# Tuning a helical minibinder against a Providencia SMI1/KNR4 family protein

Target, an SMI1/KNR4 family protein from Providencia (possibly one domain of it): MSIQWEKGRGKMNPSQLDEFEVEYHISFPTDYKKLVIANNGGYPTKTRFNIENGREAIFESLINWDVDRKANIYFWMQNLKLDKVIPFGKDPFGNLICFDFRTSTEPSIKFWDHETGELYSISHNWGCFISSLRE

Starting binder, 72 residues: MSEESRELLRAGKRVVREVEEVTDDRELIREVERAYAEVHDILIEDDEEDREHALRLIVFLGRIAREVRRRR

Predicted complex (target, then binder):
């Protein structure tokens, strides 16, 4: 079955994405922008994937764009000390799933481990990442 | 982040892991993981007022874990 999304809590204005792209000099994948506008802070129905070291990880939810909610994208940009690495998802335990724009305008997908600060490769792009998700 | 918030996060994580160890019910595990993710979101900003709310959620998760164990 194809991946589905449960709506999360929180509100966003689509202009927040455009403003962010200008501020950080990046361009999000178009399908991500459509997804987050429709399902801000949403929960995927397929949650499991593997990172490069063979570890299984969890895509719990999209990072929230609501300025009034805790742990939103703006909190993370102030607290994640990596340039051109933009979180879009999280697991239950404080780890992040990120777009990595450091080497390409089309971002690869990385897992940020909060205990070590290390980034692990997941996928070459958004489409591959979404296709890799399992129940 | 204060030590009090760190202690609450550790307590909640133990509860989630306990549920994961004692059941194969994927839907229940997902619900418990989602609830802990909310606790994490509350506590990483380390607001003193929010710690009491987070504690209530962790106590609720503990009740779930005990109920799951009881059914074994």
């Amino acid at each position: 079955m194809s991946i589905q999304w449960e709506k999360g809590r929180g509100k966003m204005n689509p202009s927040q994405l455009d403003e962010f792209e200008v501020e950080y000099h990046i361009s999000f994948p178009t399908d991500y922008k459509k997804l987050v506008i429709a399902n801000n802070g949403g929960y995927p129905t397929k949650t499991r994937f593997n990172i490069e070291n063979g570890r299984e990880a969890i895509f719990e939810s999209l990072i929230n764009w609501d300025v009034d909610r805790k742990a939103n994208i703006y909190f993370w940009m102030q607290n994640l000390k990596l340039d051109k690495v933009i979180p879009f998802g999280k697991d239950p335990f404080g780890n992040l799933i990120c777009f990595d724009f450091r080497t390409s305008t089309e971002p690869s997908i990385k897992f940020w481990d909060h205990e070590t600060g290390e980034l692990y490769s997941i996928s070459h792009n958004w489409g591959c990442f979404i296709s890799s998700l399992r129940e | 982040m204060s030590e009090e918030s760190r202690e609450l996060l550790r307590a909640g994580k133990r509860v989630v892991r306990e549920v994961e160890e004692v059941t194969d019910d994927r839907e229940l595990i997902r619900e418990v993981e989602r609830a802990y993710a909310e606790v994490h979101d509350i506590l990483i900003e380390d607001d003193e007022e929010d710690r009491e709310h987070a504690l209530r959620l962790i106590v609720f998760l503990g009740r779930i874990a005990r109920e799951v164990r009881r059914r074994r």

The binder's second helix runs across the target from Y43 and P44, past the loop residues P92, F93 and G94, to K70, A71 and the helical F75 and W76. Its first helix also reaches target F93. Charged target residues, including E6, K90 and E115, dot the site. All structures and binding effects here are computed, and none has been measured.

## Variant 1

Binder H40 rests on target G94, while E45 lies against target K70 and F75 and hydrogen-bonds to the A71 backbone. What do H40Y and E45T do?

Result: The pair is predicted to be advantageous, and this becomes the best design so far. Y40 covers target F93 as well as G94, and T45 trades the hydrogen bond for packing against A71. The larger ring may bury more nonpolar surface, though neither mutation is tested alone.

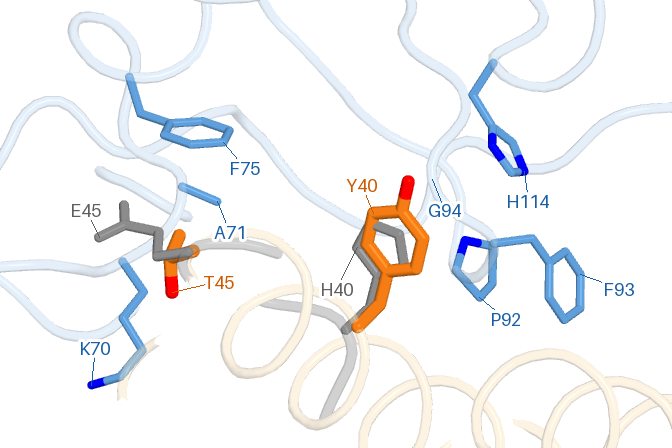
H40Y and E45T near target K70, A71, F75, F93 and G94, with old side chains gray, new ones orange and target residues blue. These views use one predicted model apiece and draw its polar contacts as dashes; the text follows the consensus of the predictions, so the two can differ.

## Variant 2

Binder V16 touches target F93, and Y36 sits against P92 and F93. How do V16I and Y36P fare?

Result: The variant scores far below the best design so far, with no reliable binding pose. Proline lacks the backbone NH that a helix needs, so it probably distorts helix 2 besides removing the ring.

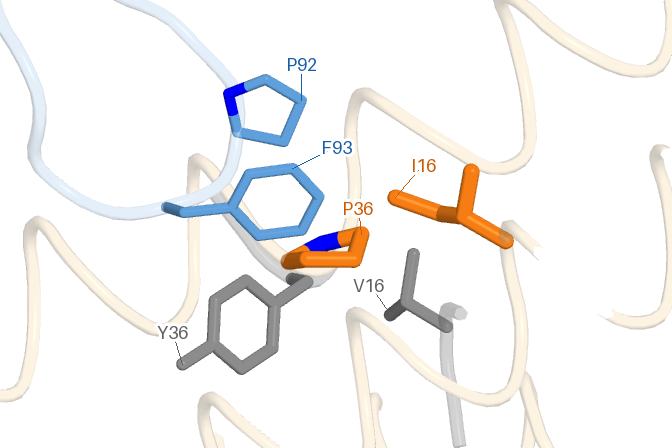
V16I and Y36P beside target P92 and F93.

## Variant 3

Binder A37 contacts target P92, and I44 contacts target F75. What follows from A37M and I44F?

Result: The mutations are predicted to be severely damaging, and the binder's placement becomes uncertain. Both add bulk to the binding face, so one or both may crowd the helix off the target.

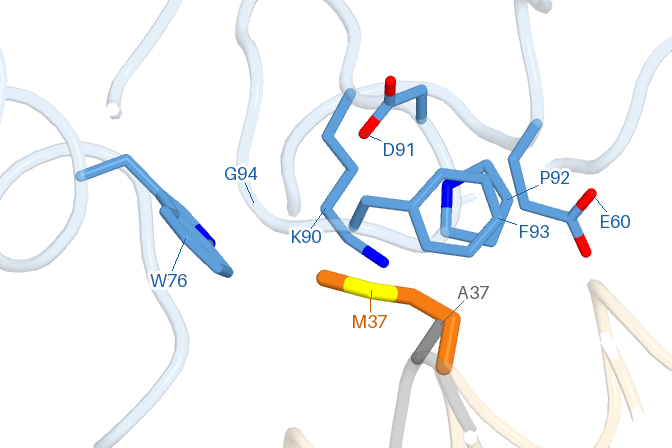
A37M near target E60, K90 and P92.

## Variant 4

Binder V16 and Y36 share target F93, with Y36 also on P92. What happens with V16I and Y36L?

Result: Predicted binding is much weaker. Both new side chains reach target P92 and F93, but binder A37 loses P92 and binder E38 loses its salt bridge to target R9. Leucine may be a poor substitute for a flat ring here, although V16I could share the blame.

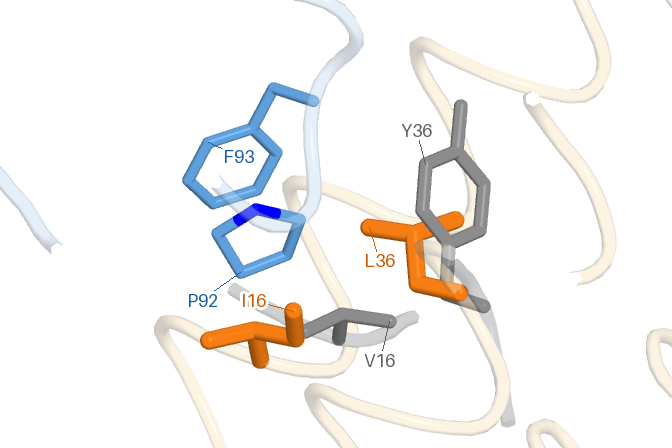
V16I and Y36L with target P92 and F93.

## Variant 5

Binder T45 nestles among target K70, A71 and F75. What is the effect of T45V?

Result: The mutation is predicted to be tolerated, scoring about level, and T45 stays. Valine keeps target K70 and F75 but loses A71. The two side chains have similar shapes, which suggests that the hydroxyl matters little.

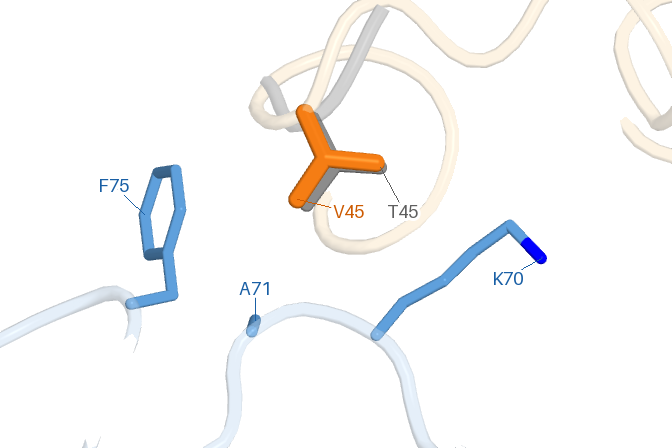
T45V beside target K70, A71 and F75.

## Variant 6

Binder A37 meets target P92, and Y40 covers F93 and G94. How does the design respond to A37G and Y40Q?

Result: The change is computed to be unfavorable. Q40 retains both partners, but G37 only grazes target E60, K90 and P92. Glycine's poor helix propensity and the missing aromatic surface are both plausible costs.

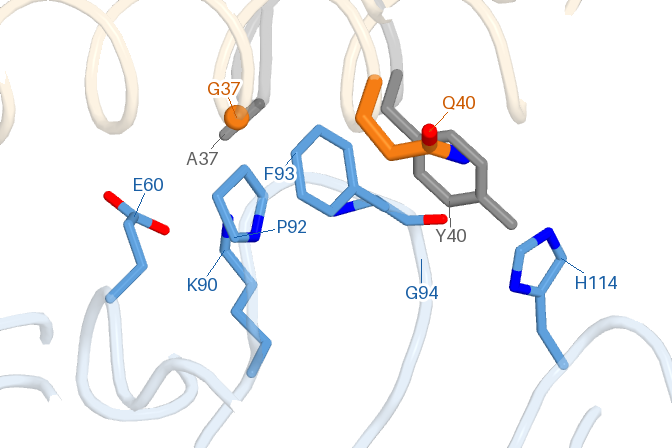
A37G and Y40Q near target E60, K90, P92, F93 and G94.

## Variant 7

Binder Y36 lies on target P92 and F93, I44 on F75, and T45 on K70, A71 and F75. Where do Y36V, I44V and T45F leave the design?

Result: Together they are expected to reduce affinity sharply. The smaller valines keep the same partners, but F45 touches only target K70, and binder D47 loses its salt bridge to that lysine. The ring may not fit where threonine does.

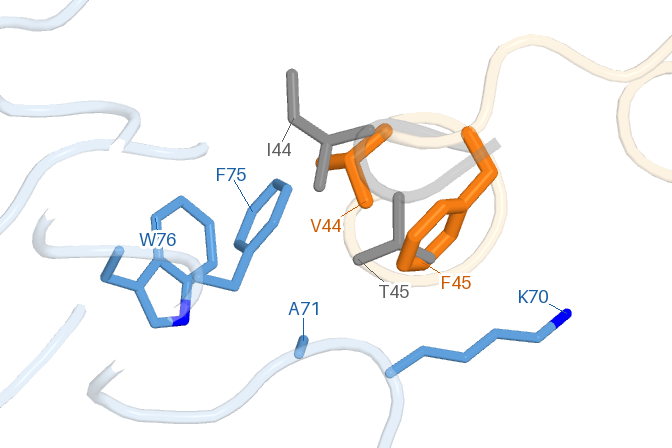
I44V and T45F with target K70, A71, F75 and W76.

## Variant 8

Binder R34 forms a salt bridge with target E6 and leans on Y43, while I44 and T45 both touch target F75. What do R34V, I44D and T45D bring?

Result: Predicted binding is far weaker, and no dependable pose emerges. Aspartates would be costly to bury against phenylalanine, and valine cannot form the salt bridge. Either could explain the drop.

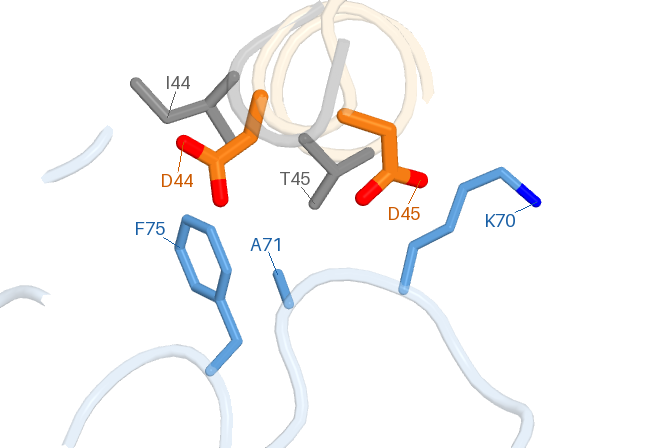
I44D and T45D, overlaid on the earlier design's pose, near target K70, A71 and F75.

## Variant 9

Binder E20 skims target I58 and F93, Y40 covers F93 and G94, and I44 meets F75. How do E20Q, Y40L and I44V compare?

Result: They score far below the best design so far. Q20 stays peripheral, L40 exchanges target F93 for W76, and V44 adds A71 and W76. Losing the ring's contact with F93 may outweigh these gains.

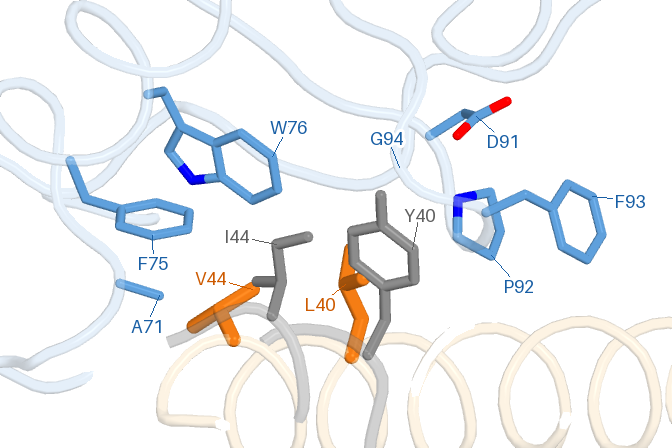
Y40L and I44V among target A71, F75, W76, F93 and G94.

## Variant 10

Binder R34 pairs with target E6 and contacts Y43, and binder E38 pairs with target R9. What comes of R34N and E38L?

Result: The pair is computed to be strongly unfavorable, leaving the pose unresolved. Neutral side chains can form neither salt bridge, so this edge of the site probably benefits from complementary charge.

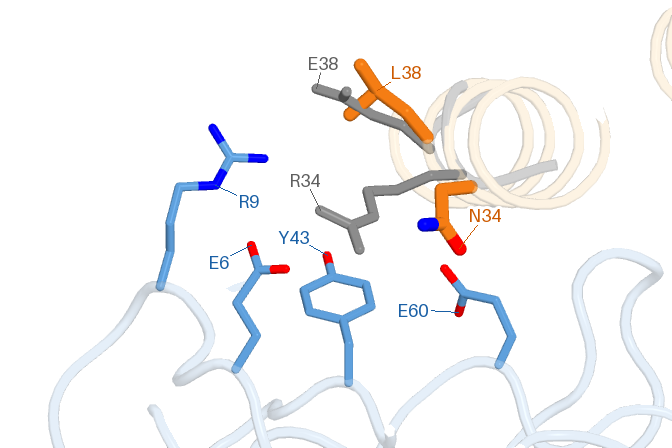
R34N and E38L, overlaid on the earlier design's pose, near target E6, R9 and Y43.

## Variant 11

Binder K13 lies along target F93 and pairs with E115, while I42 touches target K70. What do K13F and I42D do?

Result: They are predicted to be highly damaging, with no trustworthy pose. Phenylalanine gives up the salt bridge, and aspartate replaces a hydrophobic residue that may also support the binder's fold.

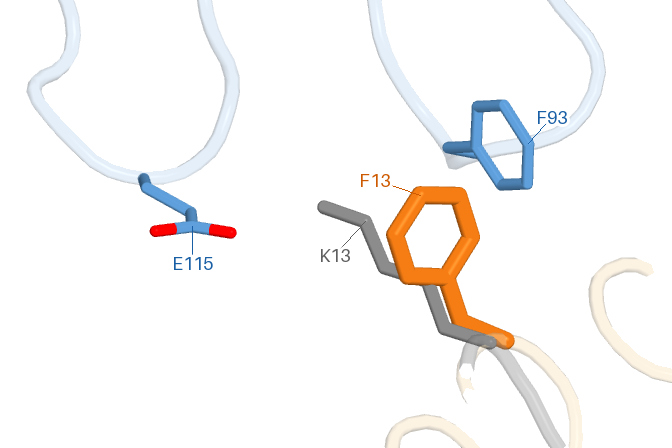
K13F, overlaid on the earlier design's pose, beside target F93 and E115.

## Variant 12

Binder K13 contacts target F93 and E115, Y36 contacts P92 and F93, and A37 contacts P92. How do K13R, Y36F and A37S fare?

Result: The set is expected to reduce affinity greatly. R13 keeps target F93 but loses the E115 salt bridge, and F36 packs as tyrosine does. S37 trades P92 for hydrogen bonds to target E60 and K90, which may not repay the cost of burying a hydroxyl.

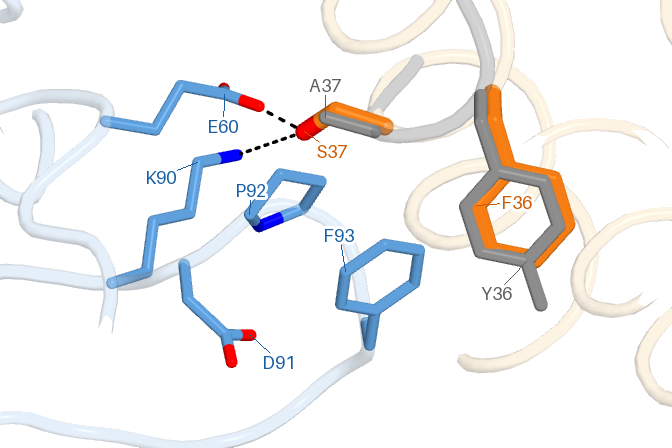
Y36F and A37S near target E60, K90, P92 and F93.

## Variant 13

Binder E20 brushes target I58 and F93, Y40 covers F93 and G94, and D41 touches A71 and pairs with K90. What follows from E20W, Y40F and D41S?

Result: Predicted binding is much weaker. W20 settles on target F93 and F40 adds W76, but S41 makes only glancing contact. The lost salt bridge to target K90 is a likely cause, though it is not isolated.

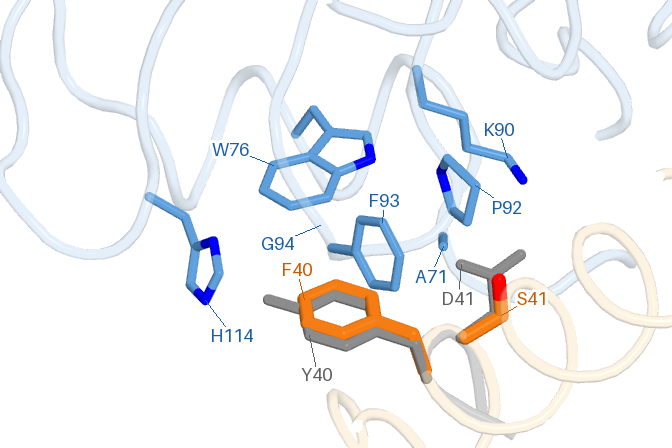
Y40F and D41S with target A71, W76, K90, F93 and G94.

## Variant 14

Binder E33 rests on target P92, and D50 packs and forms a salt bridge with target K70. What is the effect of E33K and D50P?

Result: The variant scores below the best design so far. Both positions keep their packing, but proline cannot pair with K70, and binder K13 loses its bridge to target E115. Weaker charge pairing may be responsible.

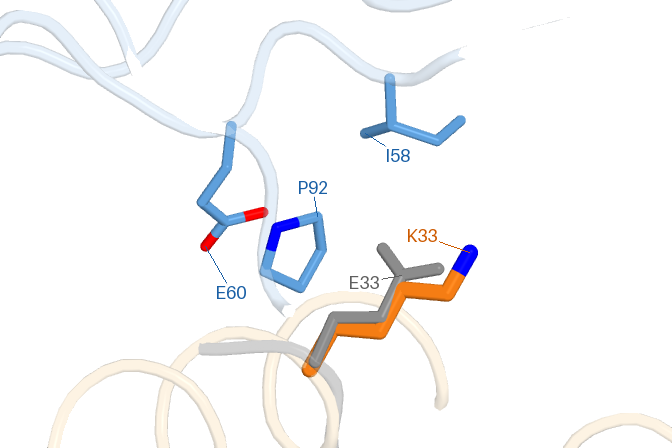
E33K near target I58, E60 and P92.

## Variant 15

Binder R34 engages target E6 and Y43, and Y36 engages P92 and F93. What happens with R34V and Y36F?

Result: The mutations are computed to be very unfavorable, and the binder has no well-defined placement. Every variant lacking R34 shares this outcome, which points to the arginine, although a cost from Y36F cannot be excluded.

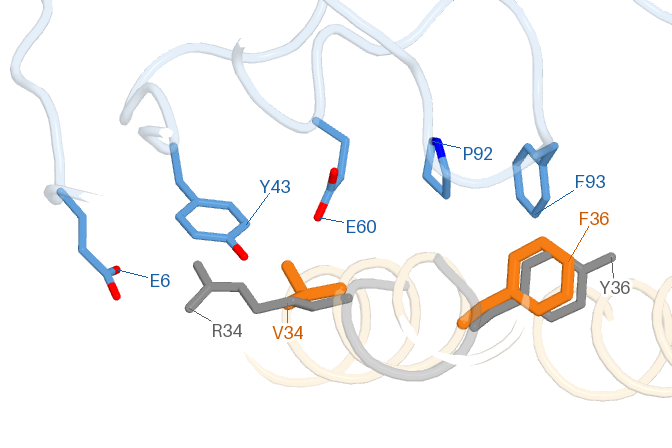
R34V and Y36F, overlaid on the earlier design's pose, near target E6, Y43, P92 and F93.

## Variant 16

Binder E33 sits against target P92. How does E33Y change things?

Result: It is expected to enhance affinity, and the variant becomes the best design so far. Y33 spans target I58 and P92, and binder R30 gains a salt bridge to target E6. The ring probably covers this nonpolar patch better than a charged side chain can.

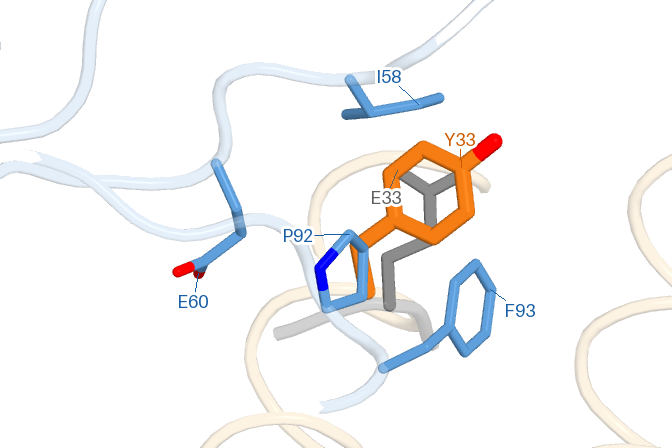
E33Y beside target I58, E60, P92 and F93.

## Variant 17

Binder R26 lies near the like-charged target R48, while V15 and I29 make no consistent target contact. What do V15D, R26Y and I29L do?

Result: Predicted binding is stronger, and all three mutations are kept. Y26 packs against target T45 and E135 and hydrogen-bonds to the backbone of target T45 and T47, with a further bond to T47. D15 stays clear of the target, and L29 just brushes R48. Replacing repulsion with these contacts probably drives the gain, though R26Y is not tested alone.

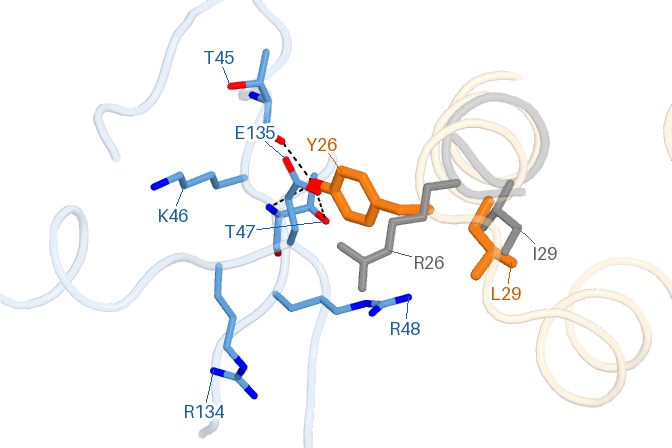
R26Y and I29L near target T45, T47, R48 and E135.

## The resulting design

Variant 17 is the best overall: MSEESRELLRAGKRDVREVEEVTDDYELLREVYRAYAEVYDILITDDEEDREHALRLIVFLGRIAREVRRRR

It carries V15D, R26Y, I29L, E33Y, H40Y and E45T. It scores far above the starting binder, and its interface is predicted with confidence.

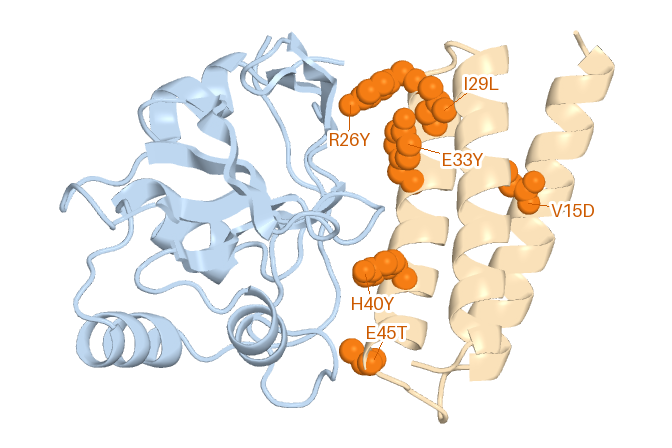
The whole final complex, with the target pale blue, the binder pale orange and side chains that differ from the start as orange spheres.

## What this target wants

The predictions favor aromatic cover around target P92, F93 and G94, supplied by binder Y33, Y36 and Y40 and supported by K13, V16 and R17. Only Y33 is shown to help on its own. Binder Y26 offers packing and hydrogen bonds to the target's T45–T47 loop.

They also favor a small alanine at binder position 37, isoleucine at 44 against target F75, and a compact threonine or valine at 45. Complementary charges complete the interface: binder R30 and R34 with target E6, binder K13 with target E115, binder D41 with target K90, and binder D47 with target K70.

Although most of the evidence comes from combined mutations, the predictions argue against proline or glycine within helix 2, extra bulk at binder positions 37, 44 and 45, acids against target F75, nonaromatic replacements at binder 36 and 40, and giving up the salt bridges of K13, R34 or D41.